# Tuning a minibinder against RNA polymerase sigma factor RpoE

The target, RpoE from Myxococcota (possibly a single domain of it): MFRAELGWVCNTLRRLGVREADVEDAAHDVFVTFHRRLADYDPARPVRAWLGGIAYRVASDHRRRAHVRREFADDTIEVVDPQGGADDALAEKQTRALVLSALQEVQEERRPVLVLHDIDGIAMPAIAESLSIPLNTAYSRLRLARADFRRAVERLRAQEQA

The starting minibinder, 69 residues long: MSKLKRRGFRVLRAWERFLEKEPDDPDLRFFLRFLAILIFEKFGFDAEDYFDLSDEELIAELKKLVEER

Backbone model:
């Protein structure tokens, strides 16, 4: 149970733009915050809606820290992929990387609604509550995020034509 | 057959492979749905009409579009 939520939180943070090098620290911050706020937990609300809202705030903080760090040397993490042209596991990694790249082109405030609703299937009222936004705002952000993602996918697919 | 119908057919094939494996891969599922919806938009349909369809319903609509009778 907890391992499933840890994996989900890490994936959600990646989708929200947290760099791979920072994901474990950000996940720790999410669970520290969740534990600290357990007394306020509403059991009628899905736990992943709660964690998703926390993850968004943590991701926003880590993005601000990453922006400051970009003024220093770029630390490129080069992971050797020995399975170029390999099996279904490679295809899944390539798809995940493409989805993550396209998500970074979705406007930051719109992105969590798309991620939590369209990827993870969380109901819009729970998302709106977790993000502290009106329900109509959440639906508007979802529509705009879908348009942003569509444009990103078209752009990235055009680049792959080479 | 049009270039767009060929794209739709490729999406359909990829989705059939996904369902055959039945992996717990929400990113791939999301991407396949989005590619299908993009096909409908390119044919002039309103993409927003397709986001609320189930996977099964969306696949059935895509099949009709590319294999039309």
């Amino acid at each position: 149970m907890f391992r499933a939520e840890l994996g989900w939180v890490c994936n959600t943070l990646r989708r929200l733009g947290v760099r791979e090098a920072d994901v474990e620290d950000a996940a720790h911050d999410v669970f520290v915050t969740f534990h600290r706020r357990l007394a306020d937990y509403d059991p009628a609300r899905p736990v992943r809606a709660w964690l998703g809202g926390i993850a968004y705030r943590v991701a926003s903080d880590h993005r601000r820290r990453a922006h400051v760090r970009r003024e220093f040397a770029d630390d490129t993490i080069e992971v050797v992929d020995p399975q170029g042209g390999a099996d279904d596991a490679l295809a899944e990694k390539q798809t995940r990387a493409l989805v993550l790249s396209a998500l970074q082109e979705v406007q930051e405030e719109r992105r969590p609604v798309l991620v939590l609703h369209d990827i993870d299937g969380i109901a819009m009222p729970a998302i709106a509550e977790s993000l502290s936004i009106p329900l109509n705002t959440a639906y508007s952000r979802l529509r705009l995020a879908r348009a942003d993602f569509r444009r990103a996918v078209e752009r990235l697919r055009a680049q792959e034509q080479a | 057959m049009s270039k767009l119908k060929r794209r739709g057919f490729r999406v359909l094939r990829a989705w059939e492979r996904f369902l055959e494996k039945e992996p717990d891969d929400p990113d791939l599922r999301f991407f396949l749905r989005f590619l299908a919806i993009l096909i409908f938009e390119k044919f002039g349909f309103d993409a927003e009409d397709y986001f609320d369809l189930s996977d099964e319903e969306l696949i059935a609509e895509l099949k009709k579009l590319v294999e039309e009778r």

The site lies on target helices, where hydrophobic residues such as V99, L114, I119 and F149 sit among charged ones, including R15, R96, R146, R150 and E154. The binder lays its second helix across this surface, with further contacts from its first and third. All structures here, and all shifts in binding, are computed predictions that no experiment has checked. Each step edits the running best, initially the starting design.

## Step 1: F30K and F51D

Q: What happens when these phenylalanines in helices 2 and 3 become charged?

A: F30K with F51D gives a large predicted loss. F30 nestles against target V99, L114, D118, I119 and F149, while F51 rests on target R146. The variant cannot be placed reliably on the target. Burying lysine in a mostly hydrophobic patch is a likely cost, though F51D may contribute.

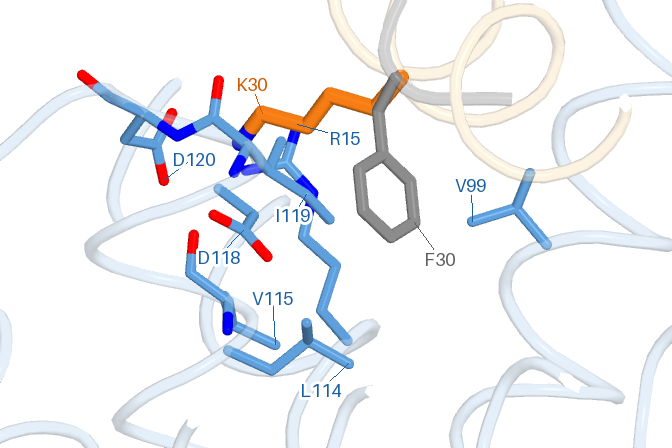
F30K, overlaid on the earlier pose near target V99, L114, D118 and I119, with the old side chain gray, the new one orange and target residues blue. These views use one predicted model apiece and draw its polar contacts as dashes; the text follows the consensus of the predictions, so the two can differ.

## Step 2: K21Y and E41D

Q: How do a tyrosine in helix 1 and a shorter acid in helix 2 fare?

A: K21Y with E41D leaves predicted binding about level. K21's salt bridge to target D88 becomes a glancing tyrosine contact, and aspartate loses E41's bridge to target R150. The contacts do not explain why this costs so little. The starting design remains the running best.

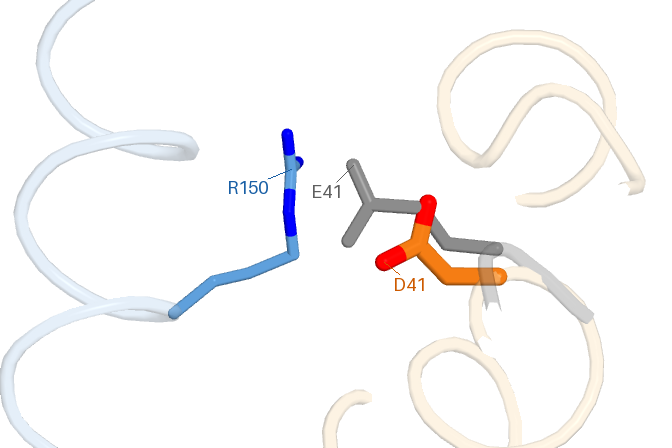
E41D beside target R150.

## Step 3: D25N

Q: Does the charge on this loop residue matter?

A: D25N makes no appreciable predicted difference and is not kept. Aspartate and asparagine both only graze target R96, so there seems to be little interaction to lose.

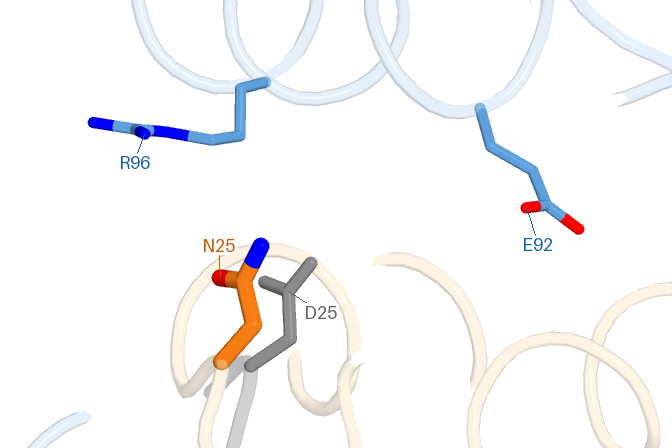
D25N with target E92 and R96.

## Step 4: D25E and L38V

Q: What about a longer acid in the loop and a smaller side chain in helix 2?

A: D25E with L38V brings a large predicted gain and becomes the running best. Glutamate, one carbon longer, reaches target R96 to form a salt bridge. V38 keeps leucine's contacts with target R150 and E154 but gives up V153. Elsewhere, binder R7 gains a bridge to target E154, and binder R10 comes near the similarly charged target R157. The new bridges may drive the gain, but neither edit can be credited alone.

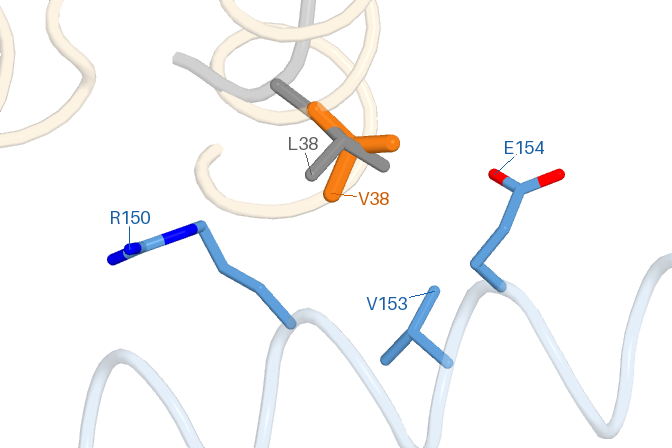
L38V against target R150, V153 and E154.

## Step 5: R13N

Q: What follows from making this helix 1 arginine neutral?

A: With R13N, predicted binding is essentially unchanged. Neither side chain has a lasting hold on the target, which probably explains the indifference. R13 stays.

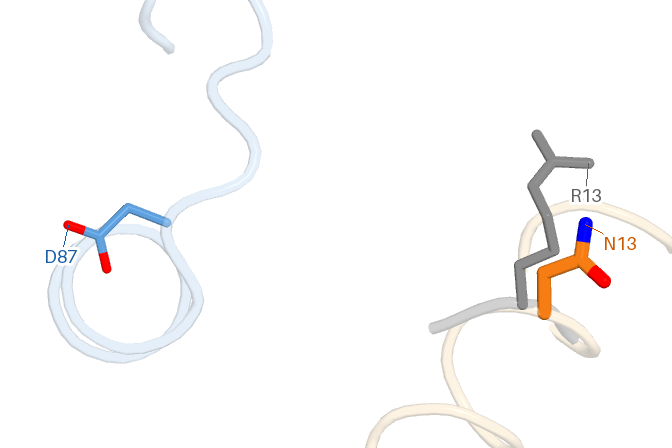
R13N with target D87.

## Step 6: R7H, R10L and F30H

Q: How does the binder respond to replacing two helix 1 arginines and putting histidine at 30?

A: The R7H, R10L and F30H variant is expected to be a much weaker binder and is dropped. In the running best, R7 pairs with target E154, R10 lies against target D87, and F30 fills the hydrophobic patch, here including target L103. No dependable bound arrangement emerges afterward. Histidine's smaller, polar ring may suit the patch poorly, though the arginine edits could also matter.

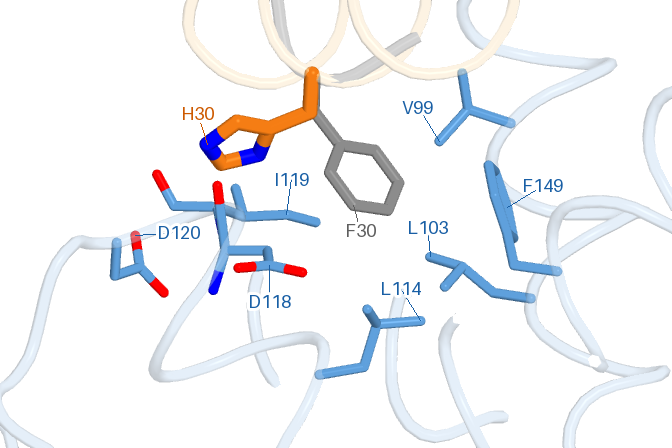
F30H, overlaid on the earlier pose among target V99, L103, L114, I119 and F149.

## Step 7: A14L and D27A

Q: What if helix 1 gains bulk while helix 2 loses an acid?

A: A large predicted loss follows A14L and D27A, so neither is kept. A14 touches target L90, whereas leucine finds no stable partner, perhaps because it is too large to fit there. Alanine at 27 cannot make aspartate's salt bridges to target R15 and R96, and only skims the surface. Either edit could be responsible.

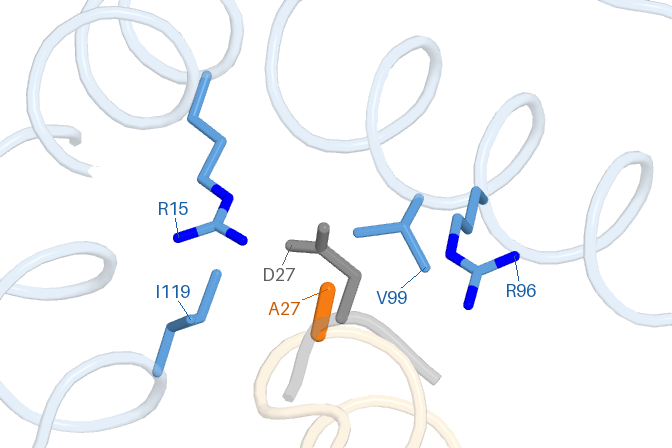
D27A near target R15, R96, V99 and I119.

## Step 8: V38S

Q: How does serine compare with valine at this helix 2 position?

A: V38S is expected to be a weaker binder. Valine sits snugly against target R150 and E154, which serine hardly reaches, and binder A47 also loses contact with that arginine. Long charged side chains have nonpolar stems, which probably favor a hydrophobic neighbor. V38 stays.

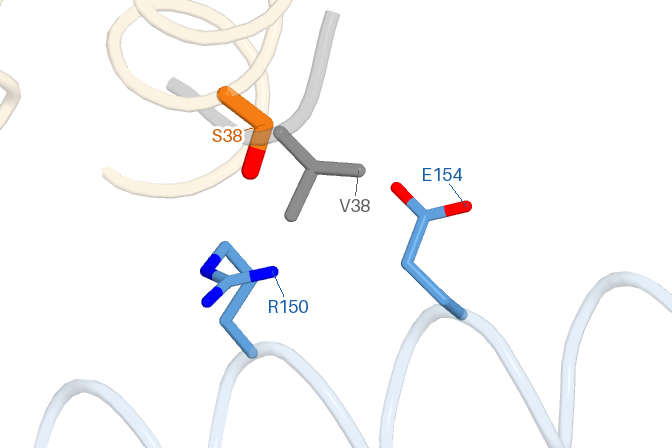
V38S beside target R150 and E154.

## Step 9: A14I and F30Y

Q: What do a branched residue at 14 and a hydroxyl on ring 30 do?

A: A14I with F30Y produces a large predicted loss and is discarded. Where A14 met target L90 and F30 occupied the hydrophobic patch, the variant's placement is now uncertain. Isoleucine may crowd its neighbor, or the hydroxyl may be costly to bury. Both readings fit the earlier edits at these positions.

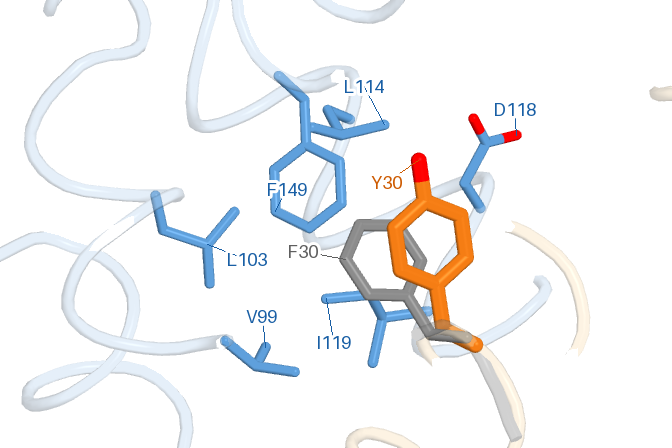
F30Y among target V99, L103, L114, D118, I119 and F149.

## Step 10: L35Q

Q: What happens when this helix 2 leucine turns polar?

A: L35Q yields a predicted gain and joins the running best. Leucine only brushes target L90, V153 and R157, and glutamine brushes V153. Binder F34 gains contact with target L114, while binder D27 and E48 lose their bridges to target R96 and R146, respectively. A polar residue may suit this loosely packed position, but the contacts offer no clear explanation.

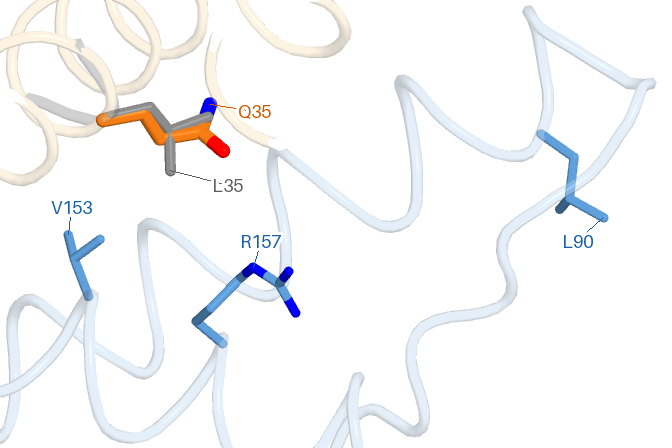
L35Q near target L90, V153 and R157.

## Step 11: K21Y, D27W and A47D

Q: How do aromatics at 21 and 27 combine with an acid in helix 3?

A: K21Y, D27W and A47D add up to a predicted loss and are set aside. Tryptophan spreads over target E92, T95, R96 and V99 but forfeits D27's bridge to target R15. K21's bridge, by now to target E92, disappears, as does A47's contact with target R150. Binder R7 and E25 lose their bridges too. The added packing apparently cannot make up the difference.

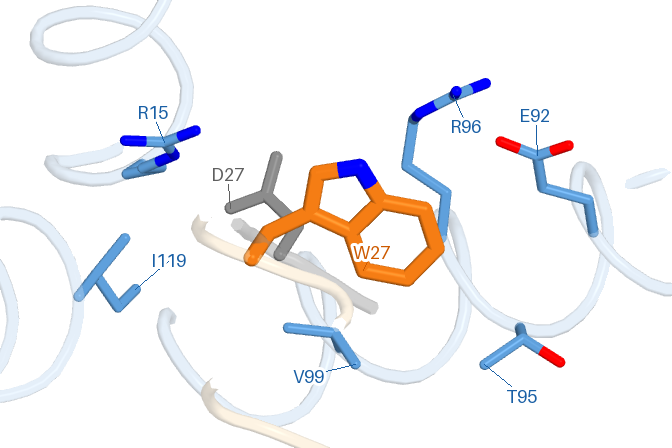
D27W with target R15, E92, T95, R96, V99 and I119.

## Step 12: E25R, A47W and E48D

Q: What comes of reversing a loop charge while reshaping helix 3?

A: E25R, A47W and E48D leave predicted binding about where it was. Position 25 switches its salt bridge from target R96 to E92. W47 extends alanine's contact with target R150 to R146 and A147, while the shorter D48 nearly lets go of target R143. Elsewhere, binder Q35 gains a hydrogen bond to target R157, and binder R7 loses its bridge. These trades may cancel, and none of the edits is kept.

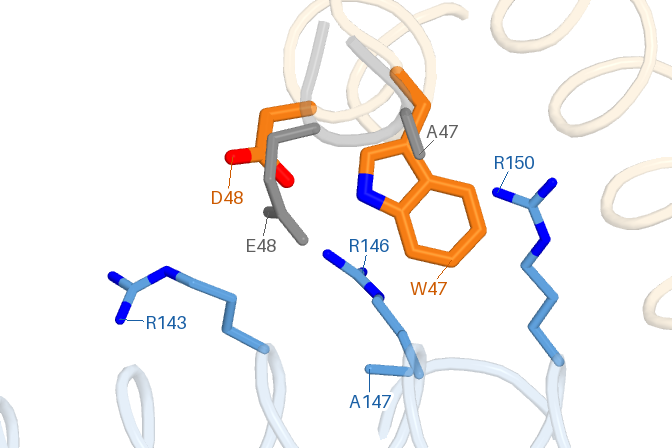
A47W and E48D near target R143, R146, A147 and R150.

## Step 13: E41D

Q: What does shortening this helix 2 acid do on its own?

A: E41D causes a large predicted loss and is not kept. Glutamate lies along target R150 and pairs with its charge, whereas aspartate appears to fall short. Binder F30 also loses touch with target L103. The same edit was tolerated alongside K21Y in step 2, so its cost seems to depend on the rest of the binder.

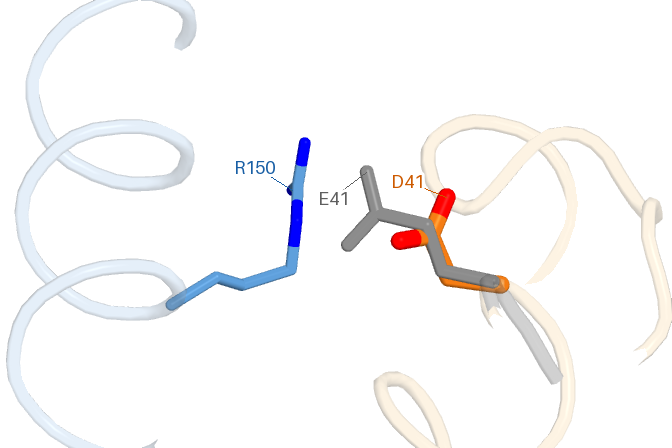
E41D and target R150.

## Step 14: K21D

Q: How does a charge reversal in helix 1 play out?

A: K21D is predicted to bind about as well as the running best, which stays in place. A salt bridge to target E92 gives way to an acid near the acidic target D88 and E92. That looks unfavorable, but water may screen the charges here.

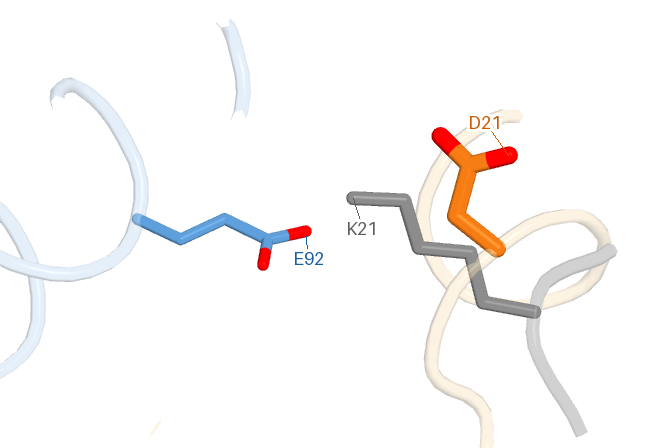
K21D beside target E92.

## Step 15: D27S

Q: What if position 27 is small, polar and uncharged?

A: D27S brings neither a predicted gain nor a loss, and D27 stays. Serine gives up the bridge to target R15 for faint contacts, and binder E25 loses its bridge to target R96. These bridges seem dispensable here, which suggests that lost charge alone does not explain step 7.

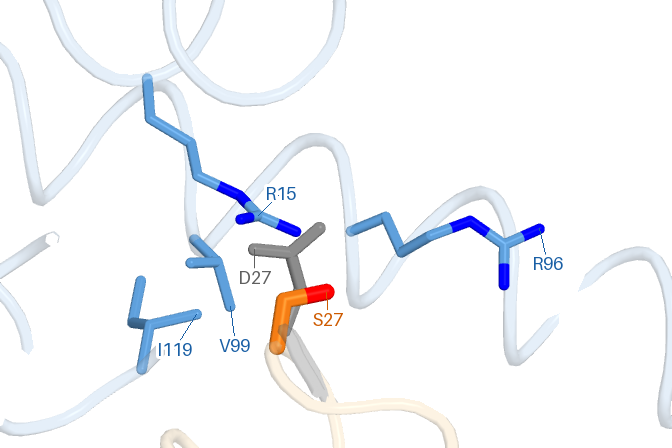
D27S near target R15, R96, V99 and I119.

## Step 16: R7D and Q35V

Q: What results from an acid at 7 and a valine at 35?

A: With R7D and Q35V, the design is expected to be a much weaker binder, so both are dropped. R7 bridges to target E154 and leans on R157; aspartate does neither. Valine loses Q35's slight contact with target V153, and binder K42 loses its bridge to target E154. Disrupted pairing around that glutamate is a plausible cause, though Q35V may share the blame.

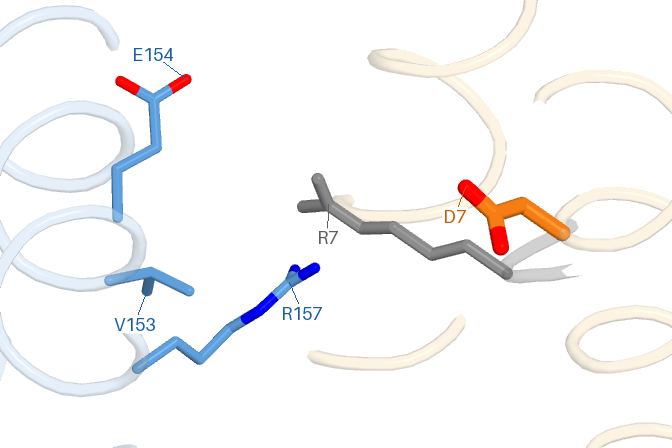
R7D with target V153, E154 and R157.

## Step 17: F34N, E41D and F51Y

Q: How do smaller side chains in helix 2 combine with a tyrosine in helix 3?

A: F34N, E41D and F51Y deliver a predicted gain, and all enter the running best. Of F34's contacts with target L114, R146, F149 and R150, asparagine retains only F149. D41 loses the bridge to target R150, but Y51 hydrogen-bonds to that arginine while keeping the ring against target R146. The hydroxyl may compensate for the shorter acid, helped by binder E48's restored bridge to target R146, but the edits are not separated here.

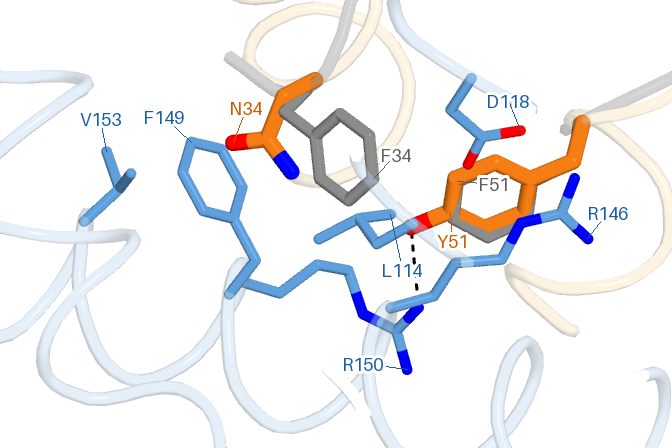
F34N and F51Y among target L114, R146, F149 and R150.

## Step 18: N34V and Y51Q

Q: What happens with a hydrophobic residue at 34 and an amide at 51?

A: The result of N34V with Y51Q is a predicted loss, and neither carries forward. Valine adds target R150 to the contact with F149. Glutamine touches and hydrogen-bonds to target R146 but lacks tyrosine's bond to R150, and binder D52 replaces E48 in bridging to target R146. Losing tyrosine may outweigh the extra packing, although valine could itself be unfavorable.

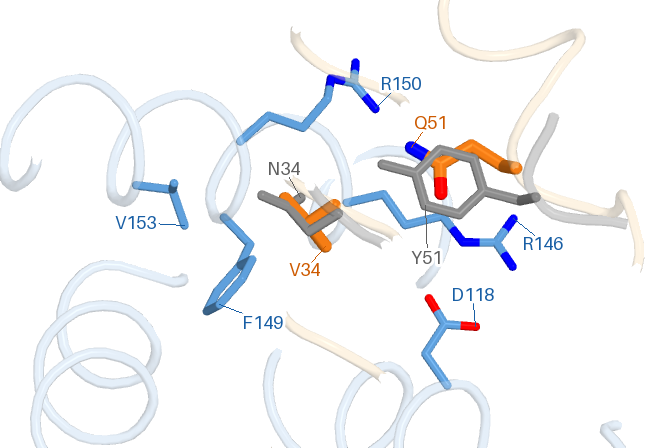
Y51Q and N34V near target R146, F149, R150 and V153.

## Step 19: R7Y and Y51F

Q: What about tyrosine at 7, with phenylalanine back at 51?

A: R7Y with Y51F is expected to make a weaker binder and is not kept. Y7 touches and hydrogen-bonds to target R157 but loses the bridge to E154. F51 still rests on target R146, with no hydroxyl to offer R150. Binder V38, K42 and A47 also lose some packing. Either missing polar interaction could account for the outcome.

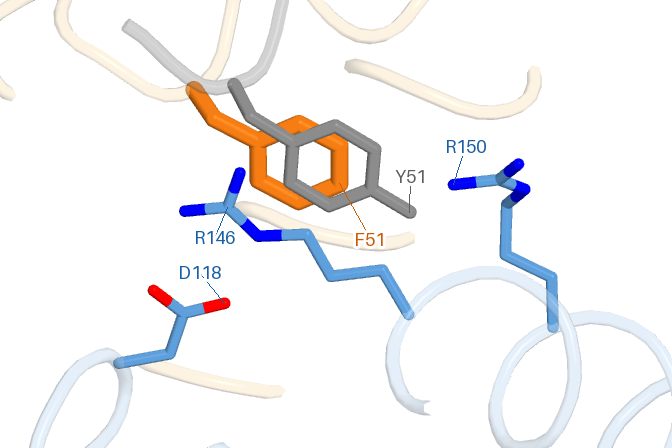
Y51F with target D118, R146 and R150.

## The resulting design

The overall best comes from step 17: MSKLKRRGFRVLRAWERFLEKEPDEPDLRFFLRNQAIVIFDKFGFDAEDYYDLSDEELIAELKKLVEER

It carries D25E, F34N, L35Q, L38V, E41D and F51Y. Its interface is modelled with confidence, and it is expected to be a much stronger binder than the starting design.

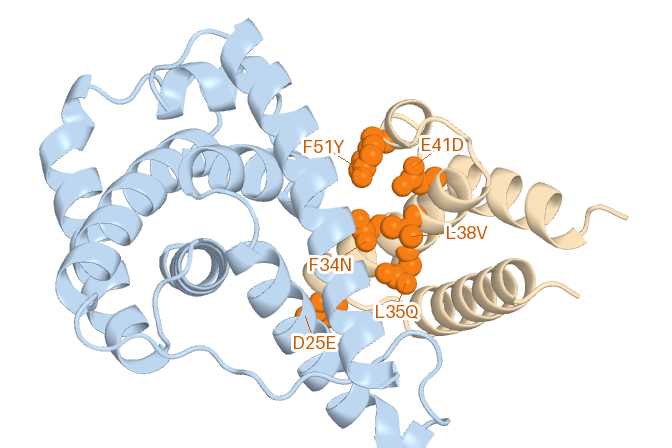
The final complex, with the target pale blue, the binder pale orange and side chains that differ from the start as orange spheres.

## What this target wants from a binder

The predictions favor phenylalanine at binder position 30, in the patch around target V99, L114, I119 and F149, with the unedited F31 against target T95, L98 and V99. Position 38 suits a compact hydrophobic residue such as valine, while glutamine is preferred to leucine at 35.

Around this core, they favor side chains that reach the target's charges: R7 and K42 for target E154, E25 for target R96, and E48 and Y51 for target R146 and R150. Charges at 21, 25 and 27 can be exchanged in some settings with little predicted effect.

The predictions argue against serine at 38, and for caution in shortening E41 unless another residue engages target R150. They also disfavor polar or charged groups at 30, larger residues at 14 and replacing R7, although those warnings all come from edits made in combination.